Substitutions in a minibinder designed against CheW

The target is the purine-binding chemotaxis protein CheW from Bacillota.

Target sequence: MSENQLVVFRLGGEEYGIDILVVKEIIRYRKTVKLPECPDFVEGIINYRDSIVPILDLNKRFKLGGKETGDSTRVIIVGIGGLNGRQVGFMVDEVEEVLRLDEACIEEPPETVASSMDRQFIRGVGKLEGRLIIILDIEKVLSETEKAHLQEISE

Starting minibinder sequence: NEEKKEFYIRYKKFFMATYRLLRLKVEDMDEEEFKKYAIKAYKRLIKTVTNEKVKKFYKYILEEVKKSDDMEDFLEKLLELMEEFLKEN

Backbone model:
């Protein structure tokens, strides 16, 4: 019921949401330390509160085209269960708001959305006052291989 | 009890995420723009919240932001109010 509390952010002009319960922090983008031989969506790493946190460019992860970082660029620090409690940062174009959606406002993703993104990433689509919010399943944004690689980096 | 613990954990995260985002937004907007943003945000939160105690709290916050002339003072007060509310549950 109240698990539909979301952080809403933008990627490529569209709105996306993730469950508030996985969110640890929302910070401004900071220049990362680049890593060789990582997938292109790995922006780099930062030192955050004495931990090494890999930063993922979600525009690249979802193949939404290039976007340069700007003053609105934010990083959402999340905890992913498959990373043994370790943190990952999602680099996004802008964070819009924190809100709640009624379950009745959340639908299965339409075929066009499911075709354009890996449907594993998507928990549903929320409707709010003429807005469509693509709700991500954060545990599935990364494959098990990718999770293992990021865990190695964070060591 | 388990329901109070779950309420505390859930709303603590939501309040703190809201507060952190407001702290980021206040630096990106002039005072008038931020005030309008915050008012709009709390109006939406009031419209969608299901818990009556939280709804009354959001209505109180909405009135506080409307009457405040200094958004930094509002944000300092907001953090204190959120902590006090969570203690009362």
């Amino acid at each position: 019921m109240s698990e539909n509390q979301l952080v809403v952010f933008r990627l490529g002009g569209e709105e996306y949401g993730i469950d508030i319960l996985v969110v640890k922090e929302i910070i401004r983008y900071r220049k990362t330390v680049k890593l060789p031989e990582c997938p292109d969506f790995v922006e780099g790493i930062i030192n955050y509160r004495d931990s090494i946190v890999p930063i993922l460019d979600l525009n690249k992860r979802f193949k939404l085209g290039g976007k340069e970082t700007g003053d609105s660029t934010r990083v959402i620090i999340v905890g992913i269960g498959g990373l043994n409690g370790r943190q990952v940062g999602f680099m996004v174009d802008e964070v819009e708001e924190v809100l709640r959606l009624d379950e009745a406002c959340i639908e299965e993703p339409p075929e066009t959305v499911a075709s354009s993104m890996d449907r594993q990433f998507i928990r549903g689509v929320g409707k709010l006052e003429g807005r469509l919010i693509i709700i991500l399943d954060i545990e599935k944004v990364l494959s098990e291989t990718e999770k293992a690689h990021l865990q190695e980096i964070s060591e | 009890n388990e329901e109070k613990k779950e309420f505390y954990i859930r709303y603590k995260k939501f309040f703190m995420a809201t507060y952190r985002l407001l702290r980021l937004k206040v630096e990106d907007m002039d005072e008038e723009e931020f005030k309008k943003y915050a008012i709009k945000a709390y109006k939406r939160l009031i419209k969608t919240v299901t818990n009556e105690k939280v709804k009354k709290f959001y209505k109180y916050i909405l009135e506080e932001v409307k009457k405040s002339d200094d958004m930094e003072d509002f944000l300092e007060k907001l953090l204190e109010l959120m902590e006090e509310f969570l203690k009362e549950n």

All structures and all effects of sequence changes described here are computational predictions, not measurements.

The first candidate combines F14E and V49T. In the starting design, binder F14 lies on the first helix against target Q5, I20, V98 and L99, while binder V49, in a loop, makes no lasting contact. The pair is predicted to strengthen binding and becomes the reference, the best design so far, on which the next candidate is built. E14 forms a hydrogen bond to target Q5 and a salt bridge with target R100, which T49 grazes. Binder Y11 also gains a hydrogen bond to R100 as binder T48 loses one, and binder R10 now reaches target D19 and L21. Polar pairing around R100 may outweigh the lost hydrophobic contacts, but neither substitution can be credited alone.

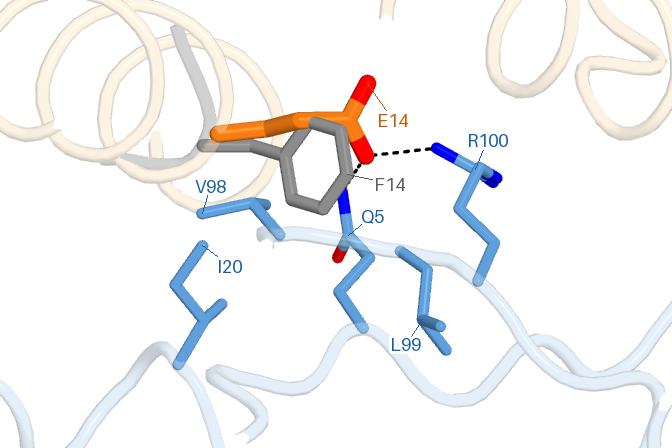
F14E with target Q5, I20, V98, L99 and R100, showing the old side chain in gray, the new one in orange and target residues in blue. Throughout, dashed lines are the polar contacts of just the one model drawn; the text goes by what most predictions agree on, which may be fewer bonds.

K13W replaces a first-helix lysine that rests against target I20 and L21 and donates a hydrogen bond to the backbone of target V23. The modelled interaction gets weaker, and K13 stays. Tryptophan keeps both hydrophobic contacts but not the hydrogen bond, and its rigid ring may be too bulky for the site.

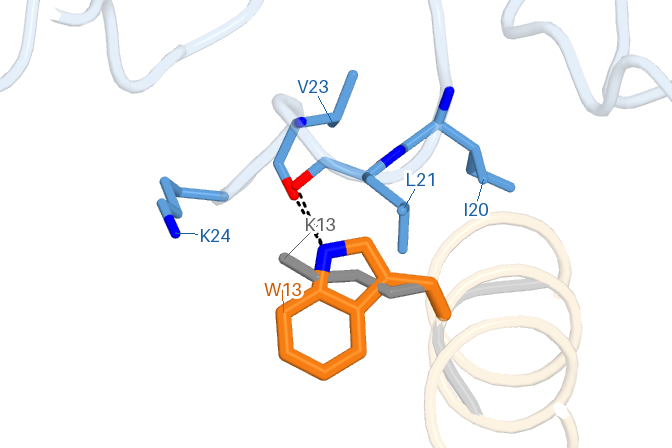
K13W beside target I20, L21, V23 and K24.

L21Q alters a first-helix leucine that sits against the target's strand residues V95 and E97. The result is a large predicted loss, and the substitution is dropped. No reliable binding arrangement emerges, so new contacts cannot be described. A polar amide is probably a poor replacement for a nonpolar side chain covering this surface.

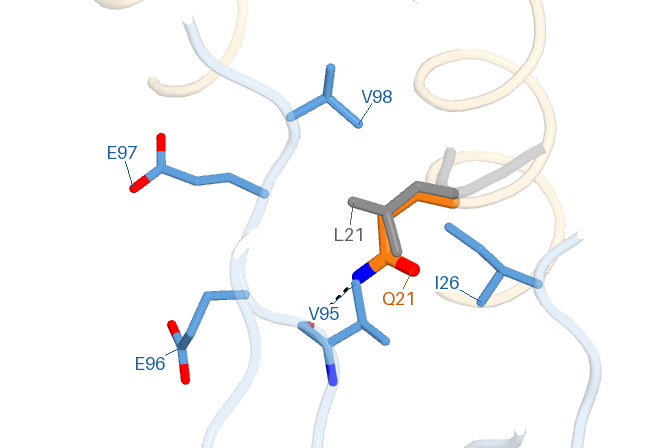
L21Q with target I26 and V95 through V98.

K47E reverses the charge of a second-helix lysine that forms a salt bridge with target E129. Predicted binding is essentially unchanged, and the reference stands. Although E47 puts like charges close together, E129 lies in a loop, where flexibility and solvent may soften both attraction and repulsion.

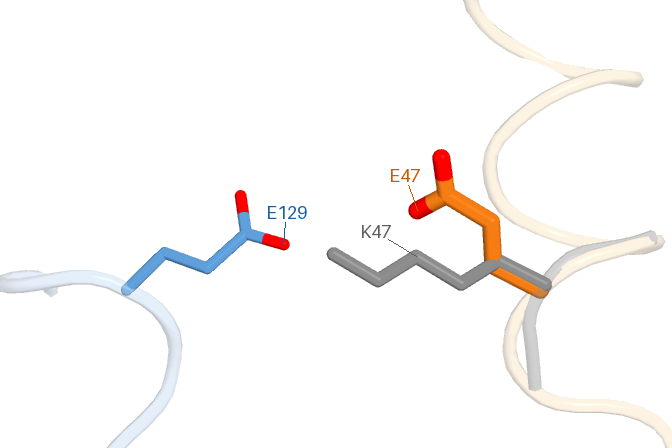
K47E near target E129.

In the next candidate, R20Q shortens a first-helix arginine that lies along target E25 and forms a salt bridge with it. This is predicted to improve binding, and the candidate becomes the reference. Q20 still lies against E25 and trades the salt bridge for a hydrogen bond to the backbone of target I26. A bond to the relatively fixed backbone of a strand may be worth more than an ion pair between flexible side chains.

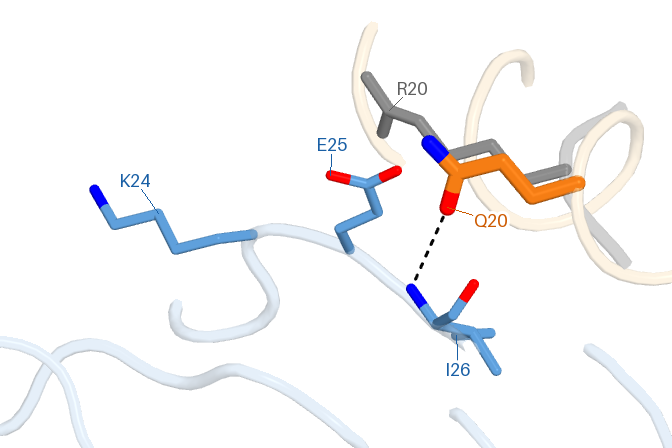
R20Q with target K24, E25 and I26.

K47R returns to binder position 47, where the lysine now only brushes target E129. The modelled interaction is about as strong as before, so K47 is retained. Arginine restores the salt bridge, but together with K47E this result suggests that charge at this position matters little.

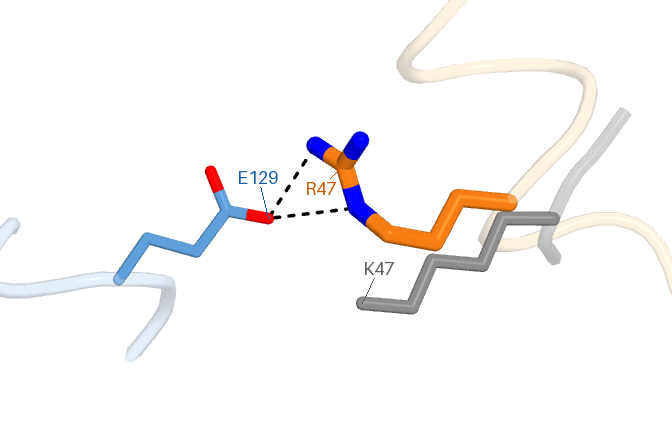
K47R near target E129.

Y37F removes the hydroxyl through which this second-helix tyrosine bonds to the backbone of target E96. No appreciable change in binding is predicted, and the substitution is not adopted. F37 makes only faint contact with E96. The hydrogen bond seems dispensable, perhaps because water can satisfy the same backbone group.

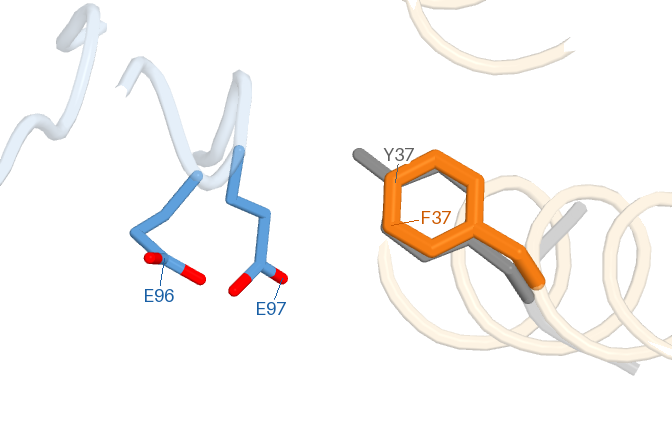
Y37F beside target E96 and E97.

K13L again replaces the binder lysine that contacts target I20 and L21 and the backbone of V23. Predicted binding holds level, and the reference is unchanged. Like tryptophan, leucine keeps the hydrophobic contacts and loses the hydrogen bond. The earlier predicted loss with K13W therefore more likely reflects the size or shape of the ring than the missing bond.

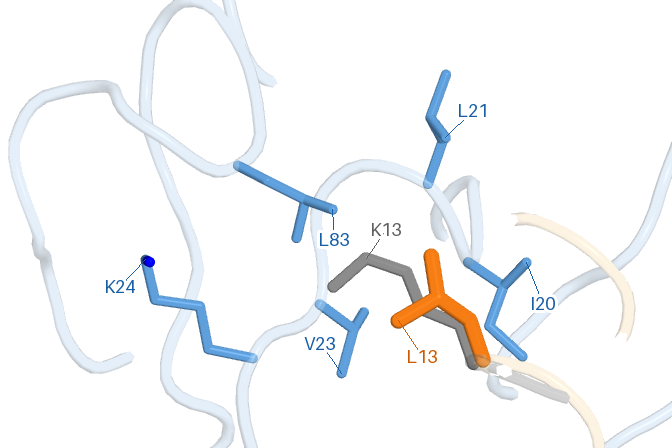
K13L with target I20, L21, V23, K24 and L83.

Y11N changes a first-helix tyrosine that, in the current reference, only grazes target Q5. The candidate is expected to be a stronger binder and takes over as the reference. N11 forms a hydrogen bond to target R100, and binder E14 settles against target Q5, while binder R10 and A17 lose contact with target Q5 and I20, respectively. The small amide plausibly fits the polar cluster around R100 better than a large ring.

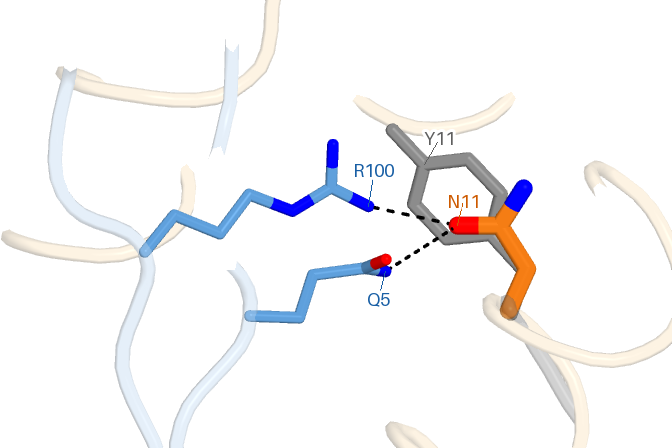
Y11N between target Q5 and R100.

R10E and K25W are then introduced together on the first helix. Binder R10 forms a salt bridge with target D19 and lies against target L21, and binder K25 pairs with target E94 and bonds to the backbone of target V95. The combination is predicted to impair binding severely and is discarded. E10 makes only a backbone hydrogen bond to target Q5, and W25 scarcely reaches target E96. Other contacts shift, with binder L21 gaining target I26 and binder K13 losing target I20. Removing positive partners for the acidic D19 and E94 is a likely cause, though this candidate cannot apportion the effect.

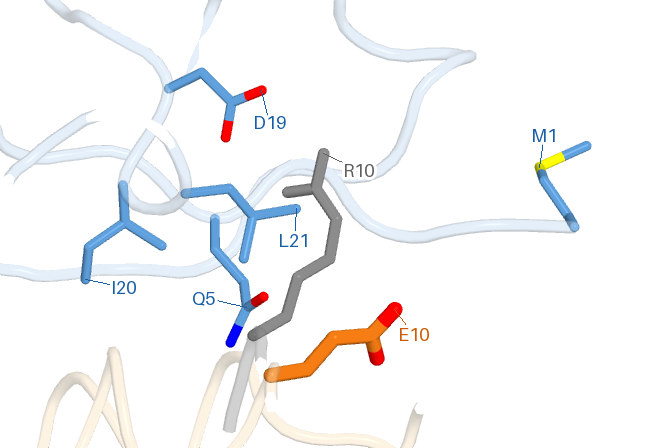
R10E, one of the paired substitutions, with target M1, Q5, D19, I20 and L21.

R44A truncates a second-helix arginine that lies across target E97, L99 and L128 and forms salt bridges with target E97 and E129, despite the nearby positive charge of target R131. The modelled interaction gets much weaker, and R44 is kept. Alanine makes no persistent contact, which suggests that the arginine's reach, its charge or both are important.

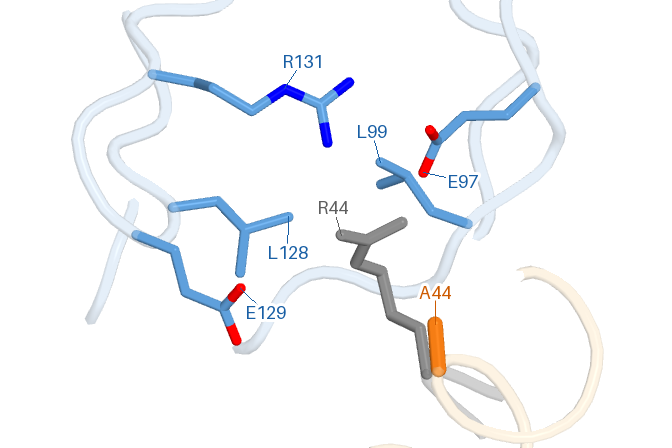
R44A with target E97, L99, L128, E129 and R131.

T48G removes a second-helix side chain that lightly touches target E3 and R100. There is no clear predicted gain or loss, and the reference stands. Glycine keeps the same faint contacts, while binder L45 gains target L99 and binder R44 loses target L128. The threonine side chain appears to contribute little.

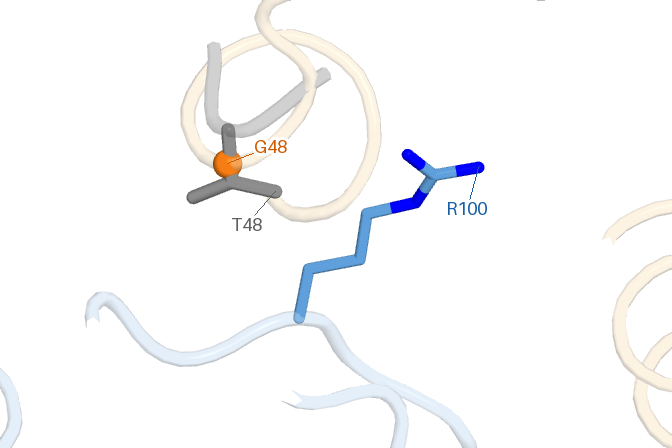
T48G near target R100.

R44Y places an aromatic ring where the binder arginine spans target L99 and L128 and pairs with target E97 and E129. This candidate is expected to be a much weaker binder and is set aside. Y44 keeps the leucine contacts and bonds to the backbone of target R100, but the salt bridges disappear, as do the contacts of binder T50 with target E3. Since alanine and tyrosine both fare poorly, the positive charge is probably what bulk alone cannot replace.

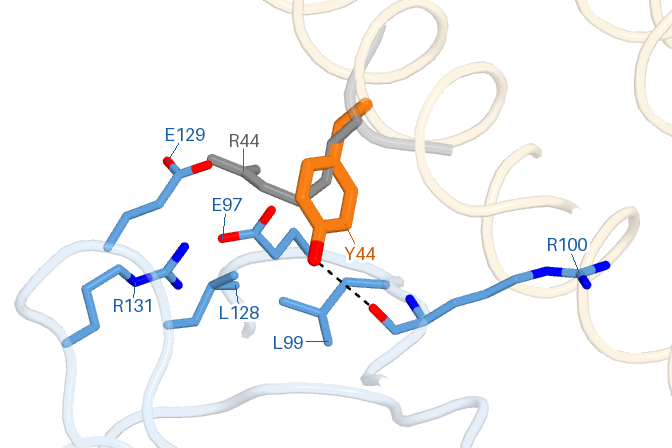
R44Y with target E97, L99, R100, L128, E129 and R131.

L21Y enlarges the binder leucine that rests on target V95 and E97. It is predicted to weaken binding sharply, so L21 remains. Tyrosine keeps those contacts and adds target V98, but binder K25 loses its bond to the backbone of target V95, and binder D28 loses its salt bridge with target R28. The ring may displace this end of the helix. With L21Q, this points to a site that needs both nonpolar character and moderate size.

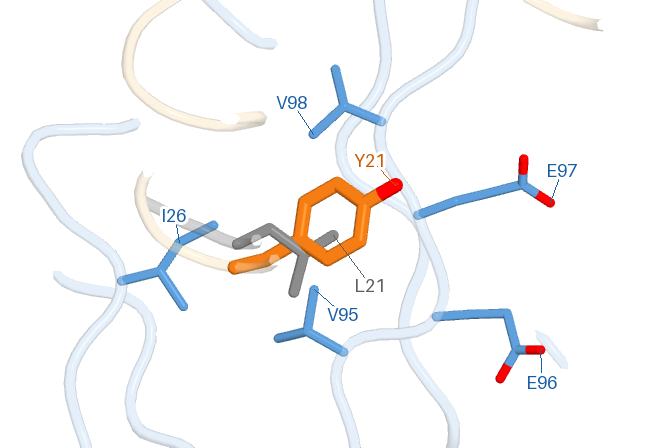
L21Y with target I26 and V95 through V98.

Another candidate pairs N11S with K25F. Binder N11 bonds to target R100, and binder K25 engages target E94 and the backbone of V95. A large loss is predicted, and neither substitution is carried forward. S11 only skims target Q5, and F25 skims target V95 and E96, so the polar bonds at both positions are gone. Both candidates with an aromatic residue at position 25 fare poorly, but each carries another substitution, leaving the importance of K25 unproven.

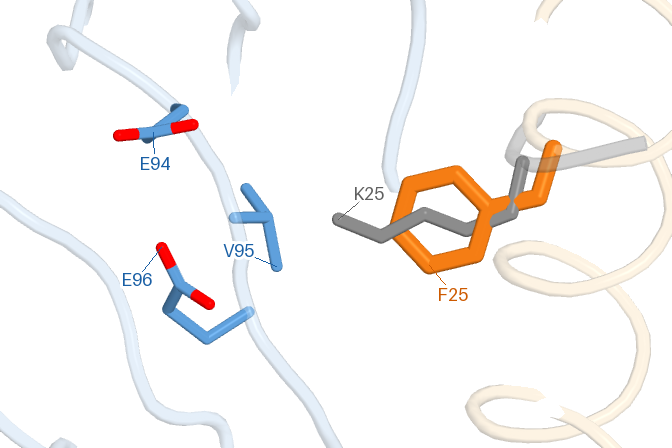
K25F, one of the paired substitutions, with target E94, V95 and E96.

R10I replaces the binder arginine that pairs with target D19 and lies against target L21. Predicted binding is far weaker, and R10 is retained. Like glutamate earlier, isoleucine makes only a backbone hydrogen bond to target Q5, and binder K13 again loses target I20. The long, positive side chain seems necessary to reach D19 and L21, and its removal could by itself account for the predicted loss with R10E and K25W.

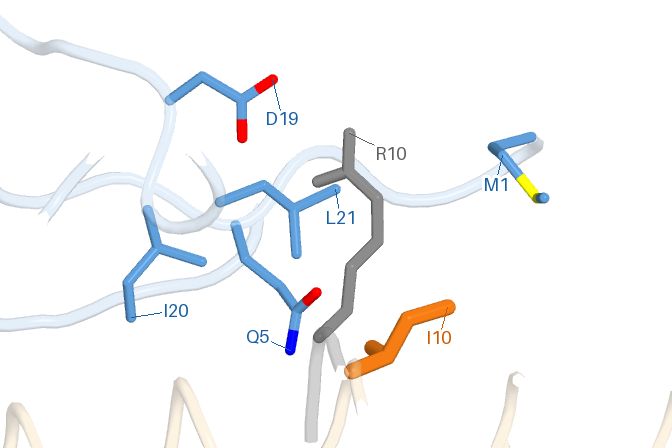
R10I with target M1, Q5, D19, I20 and L21.

The best design overall is the reference established by Y11N, which also carries F14E, V49T and R20Q. It is predicted to bind far more strongly than the starting design, and its interface is modelled with confidence.

Final minibinder sequence: NEEKKEFYIRNKKEFMATYQLLRLKVEDMDEEEFKKYAIKAYKRLIKTTTNEKVKKFYKYILEEVKKSDDMEDFLEKLLELMEEFLKEN

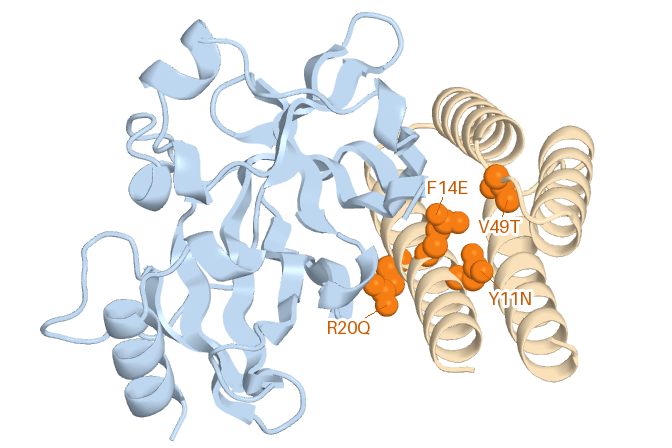
The final complex, with the target in pale blue, the binder in pale orange and side chains that differ from the start as orange spheres.

Against CheW, the predictions favor a binder with arginine at position 10 to reach target D19 and L21, arginine at 44 to span target E97, L99, L128 and E129, and leucine at 21 against target V95 and E97. They also favor polar side chains around target Q5 and R100, namely asparagine at 11 and, as a pair, glutamate at 14 and threonine at 49, along with glutamine at 20 to bond to the backbone of target I26. Lysine at 25, facing target E94, is prudent to keep, although it is never varied alone. Binder L24, E27 and D28 around target R28, and binder T50 at target E3, make contacts whose value is untested. The charge at binder position 47, the hydroxyl at 37 and the side chain at 48 matter little, and position 13 accepts lysine or leucine. The changes the predictions disfavor are removing the arginine at 10 or 44, placing a polar or aromatic residue at 21, and putting tryptophan at 13.